The target was a DUF559 domain-containing protein from Cystobacterineae.

Target sequence: MPKRKNVVSGDVPEHMKDLAQENRENPTEAEAILWKQLMNKNLGVTFWRQHCLNIDDHNYIVDFFCESLNLVVEVDGPAHQFNQKNDAIREWRIKKLGTRMMRFSNEEVLKNPKRVANKILNAMNEI

Starting minibinder sequence: MTPKEIADAYFDEFLGNSPMEAYFRRAFASGDIEGLERAKERFAADKTTRRVLRLLIRKLREVLA

All structures and effects on binding described here were predicted computationally, not measured in a laboratory.

## Trial 1: F14V and R51I

Binder Phe14, in helix 1, lay against target Met16 and Leu19, while binder Arg51, in helix 4, met target Asn23 and formed a salt bridge with Glu31. With F14V and R51I, predicted binding went down sharply. No reliable complex emerged. Lost hydrophobic bulk, lost charge or both could have been responsible.

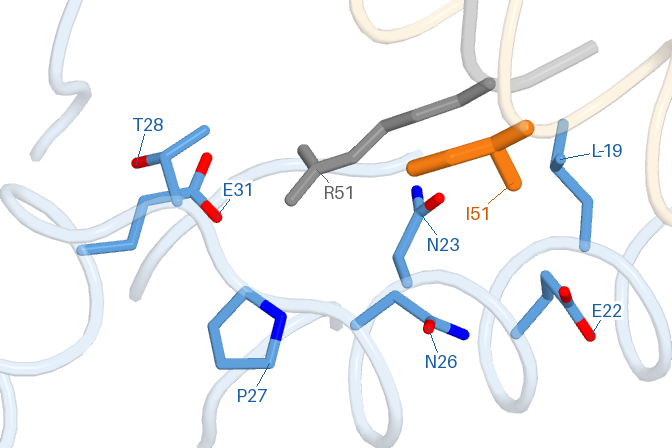
R51I near target Asn23 and Glu31, with the old side chain gray, the new one orange and target residues blue. In every panel, a dashed line is a polar contact in that particular model; the text goes by what most predictions agree on, which may be fewer bonds.

## Trial 2: E13S and R54L

E13S and R54L replaced binder residues that hydrogen-bonded to target His15 and Asn26, respectively. The variant was predicted to bind worse than the incumbent, and its placement was uncertain. Serine may have been too short to reach, and leucine's side chain cannot hydrogen-bond, but the effects were not separated.

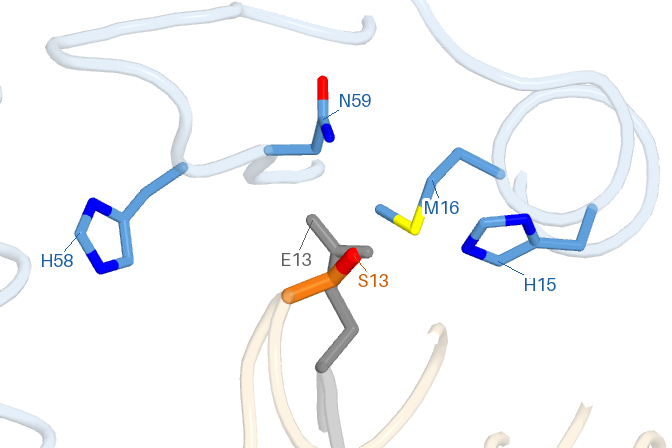
E13S near target His15 and Met16.

## Trial 3: N17G

N17G removed a binder loop side chain that only grazed target Asn86. The computed outcome was a wash, and the incumbent stayed. Glycine made no lasting contact, suggesting that the asparagine had contributed little.

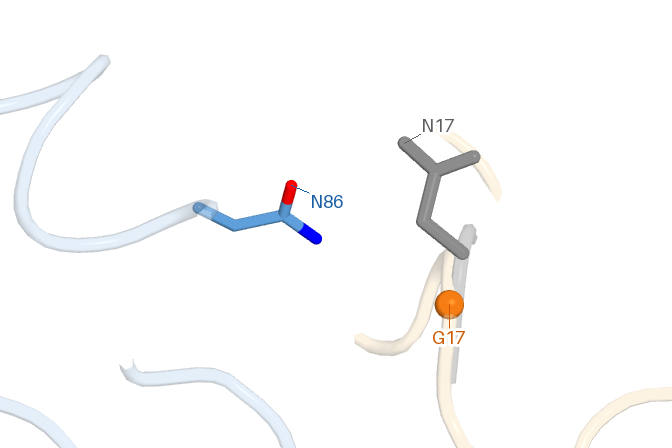
N17G beside target Asn86.

## Trial 4: K47R

Binder Lys47, in helix 4, formed salt bridges with target Glu31 and Asp63 and a hydrogen bond to the Val75 backbone. Under K47R, predicted binding went down. The complex could not be modelled with confidence. Since arginine kept the charge, the site probably also required lysine's compact tip.

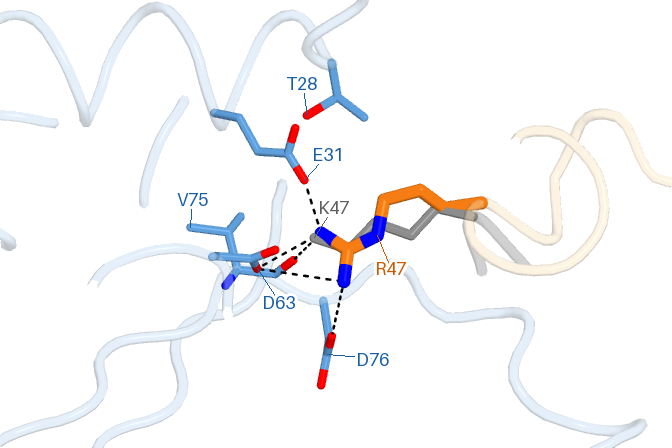
K47R among target Glu31, Asp63 and Val75.

## Trial 5: F43Y and V52K

Binder Phe43, in helix 3, rested on target Phe82, and binder Val52 brushed target Leu19. The design bearing F43Y and V52K was predicted to bind about as well as the incumbent, which was retained. Tyr43 kept the aromatic contact and Lys52 leaned on Leu19. Binder Glu13 and Phe14 settled against target His15 as Ala9 left it, and binder Ser18 and Pro19 left Phe82, so the changes may have cancelled.

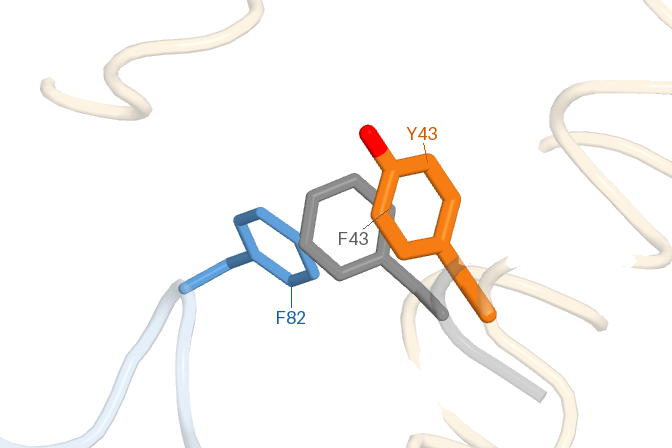
F43Y beside target Phe82.

## Trial 6: R51H and R54F

R51H and R54F replaced the binder arginines that engaged target Asn23, Glu31 and Asn26. The predicted result was a large loss, with no dependable binding mode. Neither ring offers arginine's reach or steady charge, which this polar patch probably favored, though either swap could have dominated.

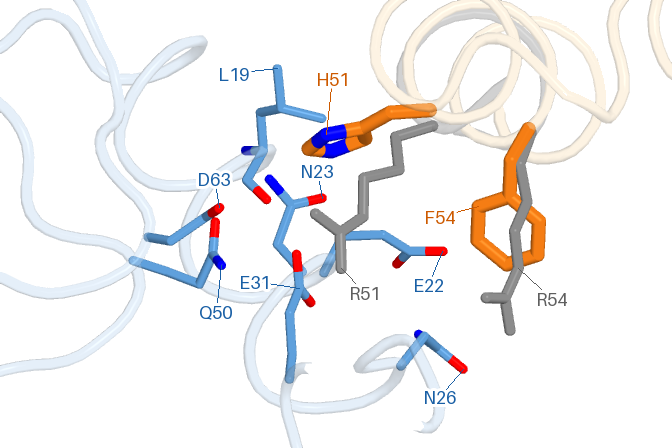
R51H and R54F, laid onto the earlier design's pose, near target Asn23, Asn26 and Glu31.

## Trial 7: F14K

F14K alone put a charged side chain where the binder's ring had covered target Met16 and Leu19. Modelled binding went down, and the binder's position was unresolved. Those greasy target residues likely suited phenylalanine better than an amine that prefers water.

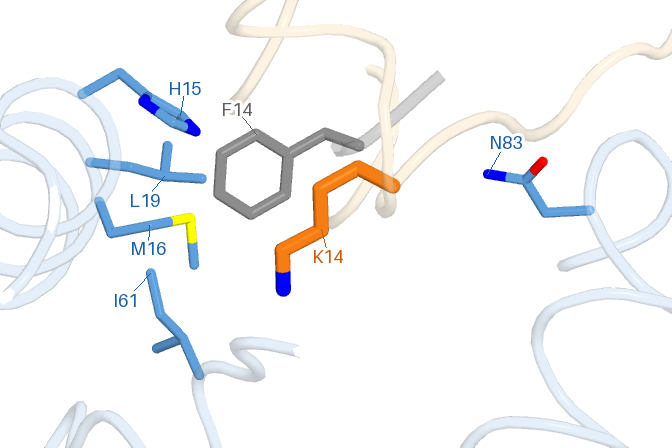
F14K near target Met16 and Leu19.

## Trial 8: F14Y and K47L

F14Y added a hydroxyl to the binder ring facing target Met16 and Leu19, and K47L removed the amine held by target Glu31, Asp63 and Val75. The variant was predicted to bind far worse than the incumbent. No trustworthy pose was found. Losing the salt bridges was a plausible cause, but the hydroxyl's effect remained unknown.

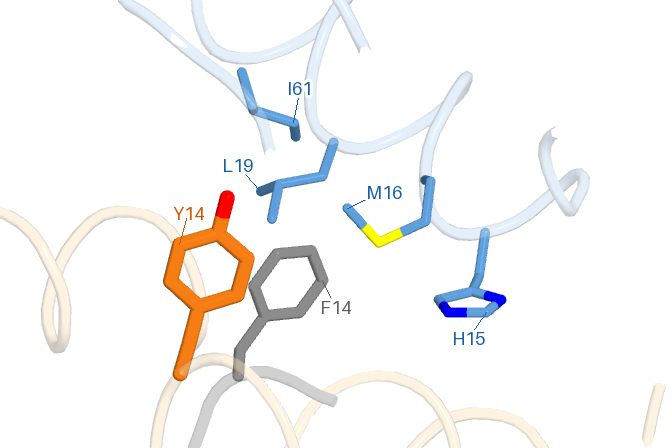
F14Y near target Met16 and Leu19.

## Trial 9: Y10F

Binder Tyr10, in helix 1, lay against target His15 and hydrogen-bonded to Asp18. Y10F was a wash in the prediction and was not adopted. Phenylalanine lost that bond but contacted target His15 and Leu19, suggesting that the ring mattered more than the hydroxyl.

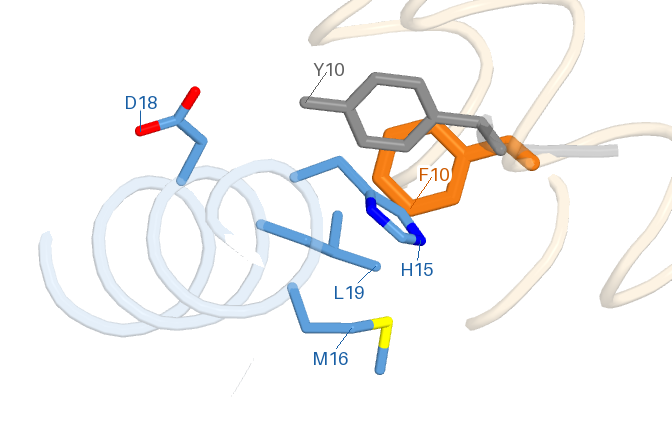
Y10F near target His15, Asp18 and Leu19.

## Trial 10: G16K

Binder Gly16, in a loop, hydrogen-bonded through its backbone to target Asn86. With G16K, predicted binding went up, and this variant became the incumbent. Lys16 only skimmed Asn86, while binder Glu13 settled against target His15 and binder Leu55 left target Asp18. These contacts did not clearly explain the gain; a less flexible loop was one possibility.

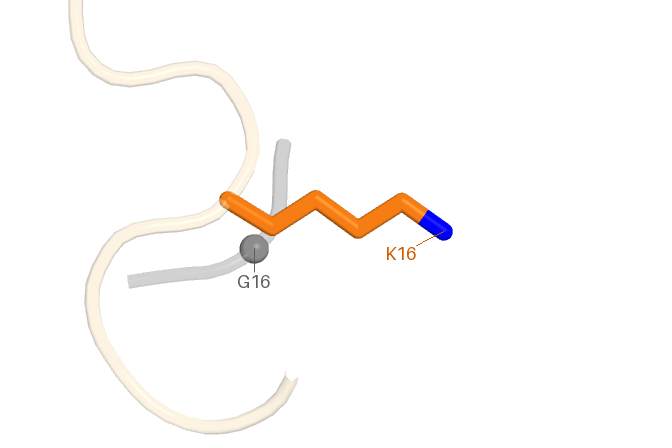
G16K, with no target residue close enough to draw.

## Trial 11: K47I

K47I made the binder's partner for target Glu31, Asp63 and Val75 hydrophobic. The variant was expected to bind worse than the incumbent. Ile47 touched target Thr28 instead, and binder Glu13 lost its hydrogen bond to target His15. Together with K47R, this suggested that both charge and shape mattered here.

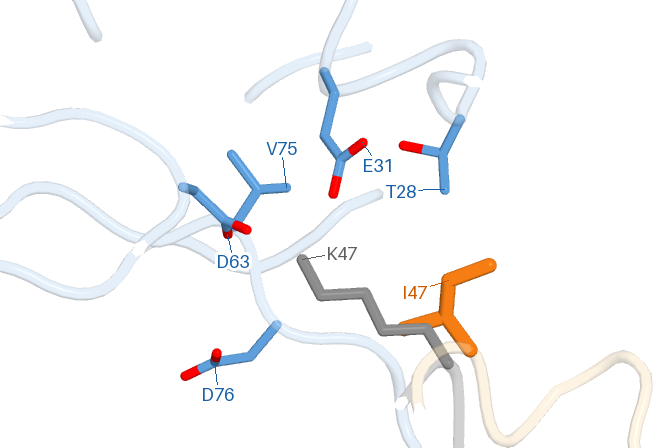
K47I among target Thr28, Glu31 and Asp63.

## Trial 12: Y10Q and A45S

In the incumbent, binder Tyr10 contacted target His15 and Leu19 and hydrogen-bonded to the His15 backbone, while the binder's loop residue Ala45 grazed target Ala79. Y10Q with A45S gave a large predicted loss. The arrangement of the complex was uncertain. Removing the ring seemed the likelier cause, although A45S was never tested alone.

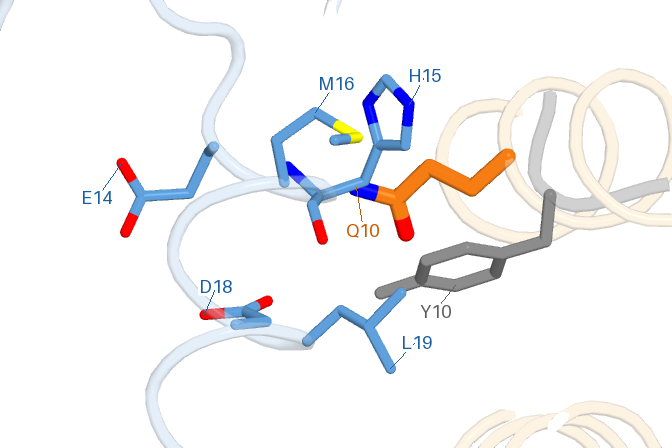
Y10Q, laid onto the earlier design's pose, near target His15 and Leu19.

## Trial 13: R51Y and L55M

Binder Arg51 engaged target Asn23, Glu31 and the Asn26 backbone, and binder Leu55 sat against target Leu19 and Glu22. With R51Y and L55M, computed binding fell steeply, and no credible pose remained. Tyrosine could not replace the salt bridge, though the more flexible methionine may also have contributed.

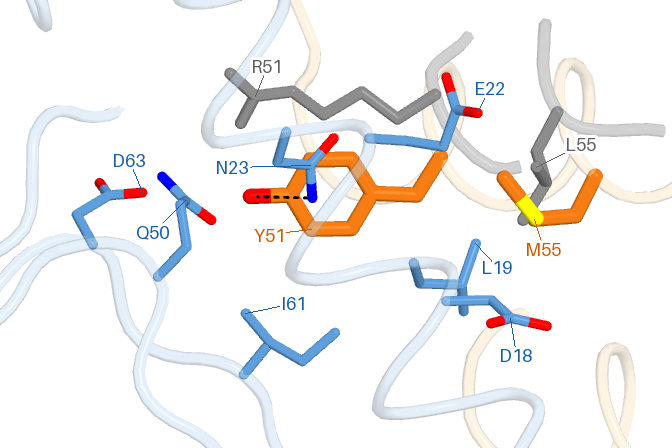
R51Y and L55M near target Leu19, Glu22 and Asn23.

## Trial 14: A9L

A9L enlarged a binder side chain in helix 1 that touched target His15. The variant was predicted to bind better than the incumbent and replaced it, carrying G16K along. Leu9 kept the same partner, so it probably helped by covering more of the histidine ring.

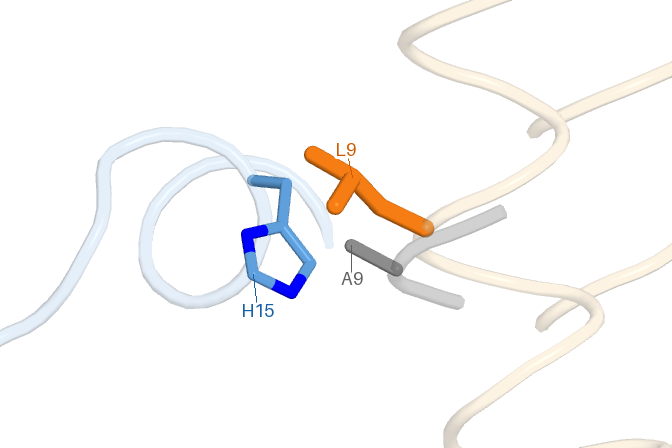
A9L beside target His15.

## Trial 15: F24Y and V63A

F24Y, in helix 2, and V63A, in helix 4, changed binder residues with no persistent target contact. The predicted outcome was a gain, and both swaps joined the incumbent. Neither new residue engaged the target, and binder Tyr10 lost contact with target Leu19. The contacts did not explain the gain, and neither swap could be credited alone.

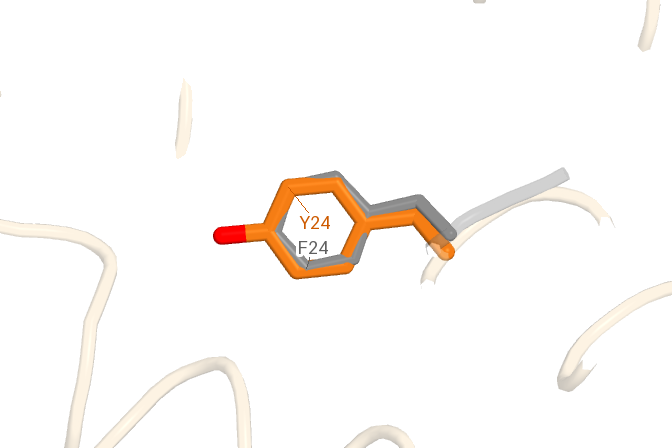
F24Y, with no target residue close enough to draw.

## Trial 16: M20G

Binder Met20, in a loop, had no regular partner on the target. With M20G, predicted binding stayed about level, and the swap was not kept. Glycine likewise found no partner, consistent with a position outside the interface.

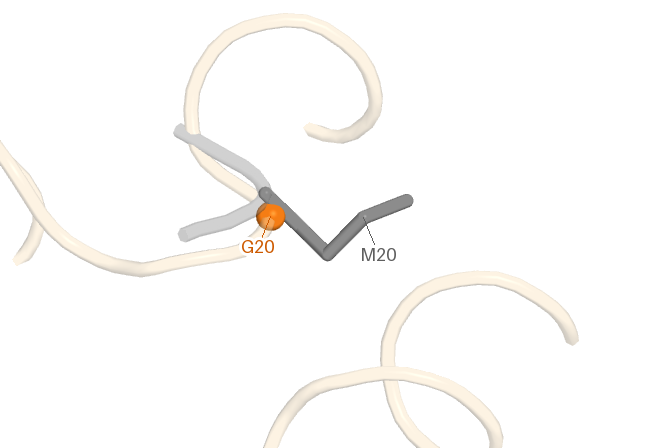
M20G, with no target residue close enough to draw.

## Trial 17: Y10K

Y10K replaced the binder tyrosine that rested on target His15 and bonded to its backbone. The variant was modelled as binding worse than the incumbent. Lys10 made a backbone hydrogen bond with His15, but the binder shifted: its Phe11 moved onto target His15, Met16 and Leu19, its Glu13 left His15, and its Phe14 left Met16. As the earlier swaps here suggested, an aromatic ring probably held helix 1 in place.

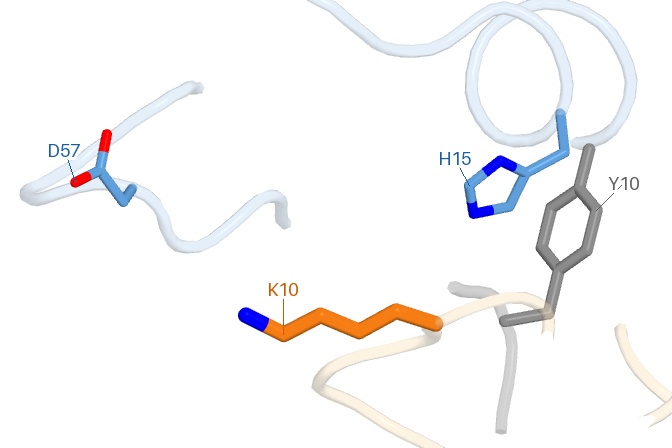
Y10K near target His15 and Asp57, with the old binder laid onto the new pose.

## Trial 18: T48S and R51Q

In helix 4, binder Thr48 brushed target Gln81, and binder Arg51 still engaged target Asn23, Asn26 and Glu31. T48S with R51Q produced a large predicted loss. Ser48 had no stable contact, and Gln51 touched and hydrogen-bonded to Asn23 but lost Asn26 and Glu31. The missing salt bridge was the likeliest cause, though the swaps were not separated.

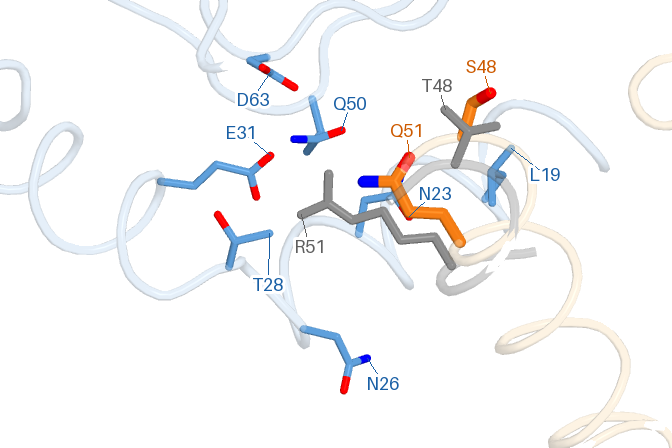
R51Q and T48S near target Asn23, Asn26 and Glu31.

## The final design

The best design came from trial 15 and carried A9L, G16K, F24Y and V63A. It was predicted to bind far better than the starting design, with a confidently modelled interface.

Final sequence: MTPKEIADLYFDEFLKNSPMEAYYRRAFASGDIEGLERAKERFAADKTTRRVLRLLIRKLREALA

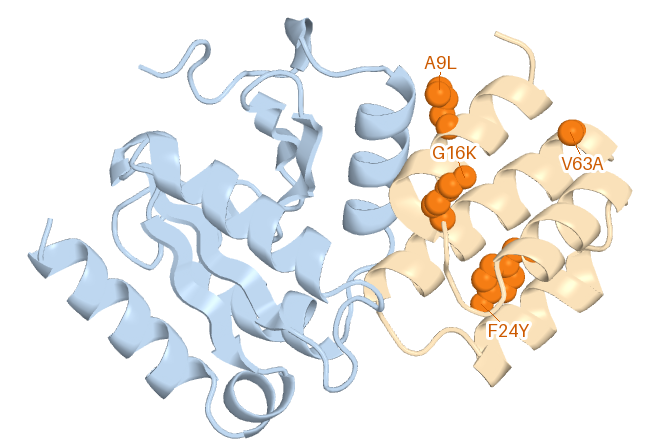
The final complex, with the target pale blue, the binder pale orange and side chains that differ from the start as orange spheres.

The predictions favored hydrophobic cover from binder helix 1 over target His15, Met16 and Leu19: leucine rather than alanine at position 9, an aromatic ring at 10 and phenylalanine at 14. Binder Glu13 added a hydrogen bond to His15. Lysine at 10 or 14 was disfavored.

In binder helix 4, the predictions favored positive side chains facing the target's acidic groups. Position 47 called for lysine against target Glu31 and Asp63, with neither arginine nor isoleucine substituting. Every variant lacking binder Arg51 fared far worse in prediction, although each carried a second swap. Binder Arg54 and Arg58 paired with target Glu22, and binder Lys59 with target Asp18, while binder Val52 and Leu55 covered target Leu19; none of these was tested alone.

At the margins, the predictions favored lysine over glycine at binder position 16, and Tyr24 with Ala63 as a pair, while positions 17 and 20 tolerated glycine. The changes they argued against most consistently were removing the rings from helix 1 and neutralizing the charges that met target Glu31.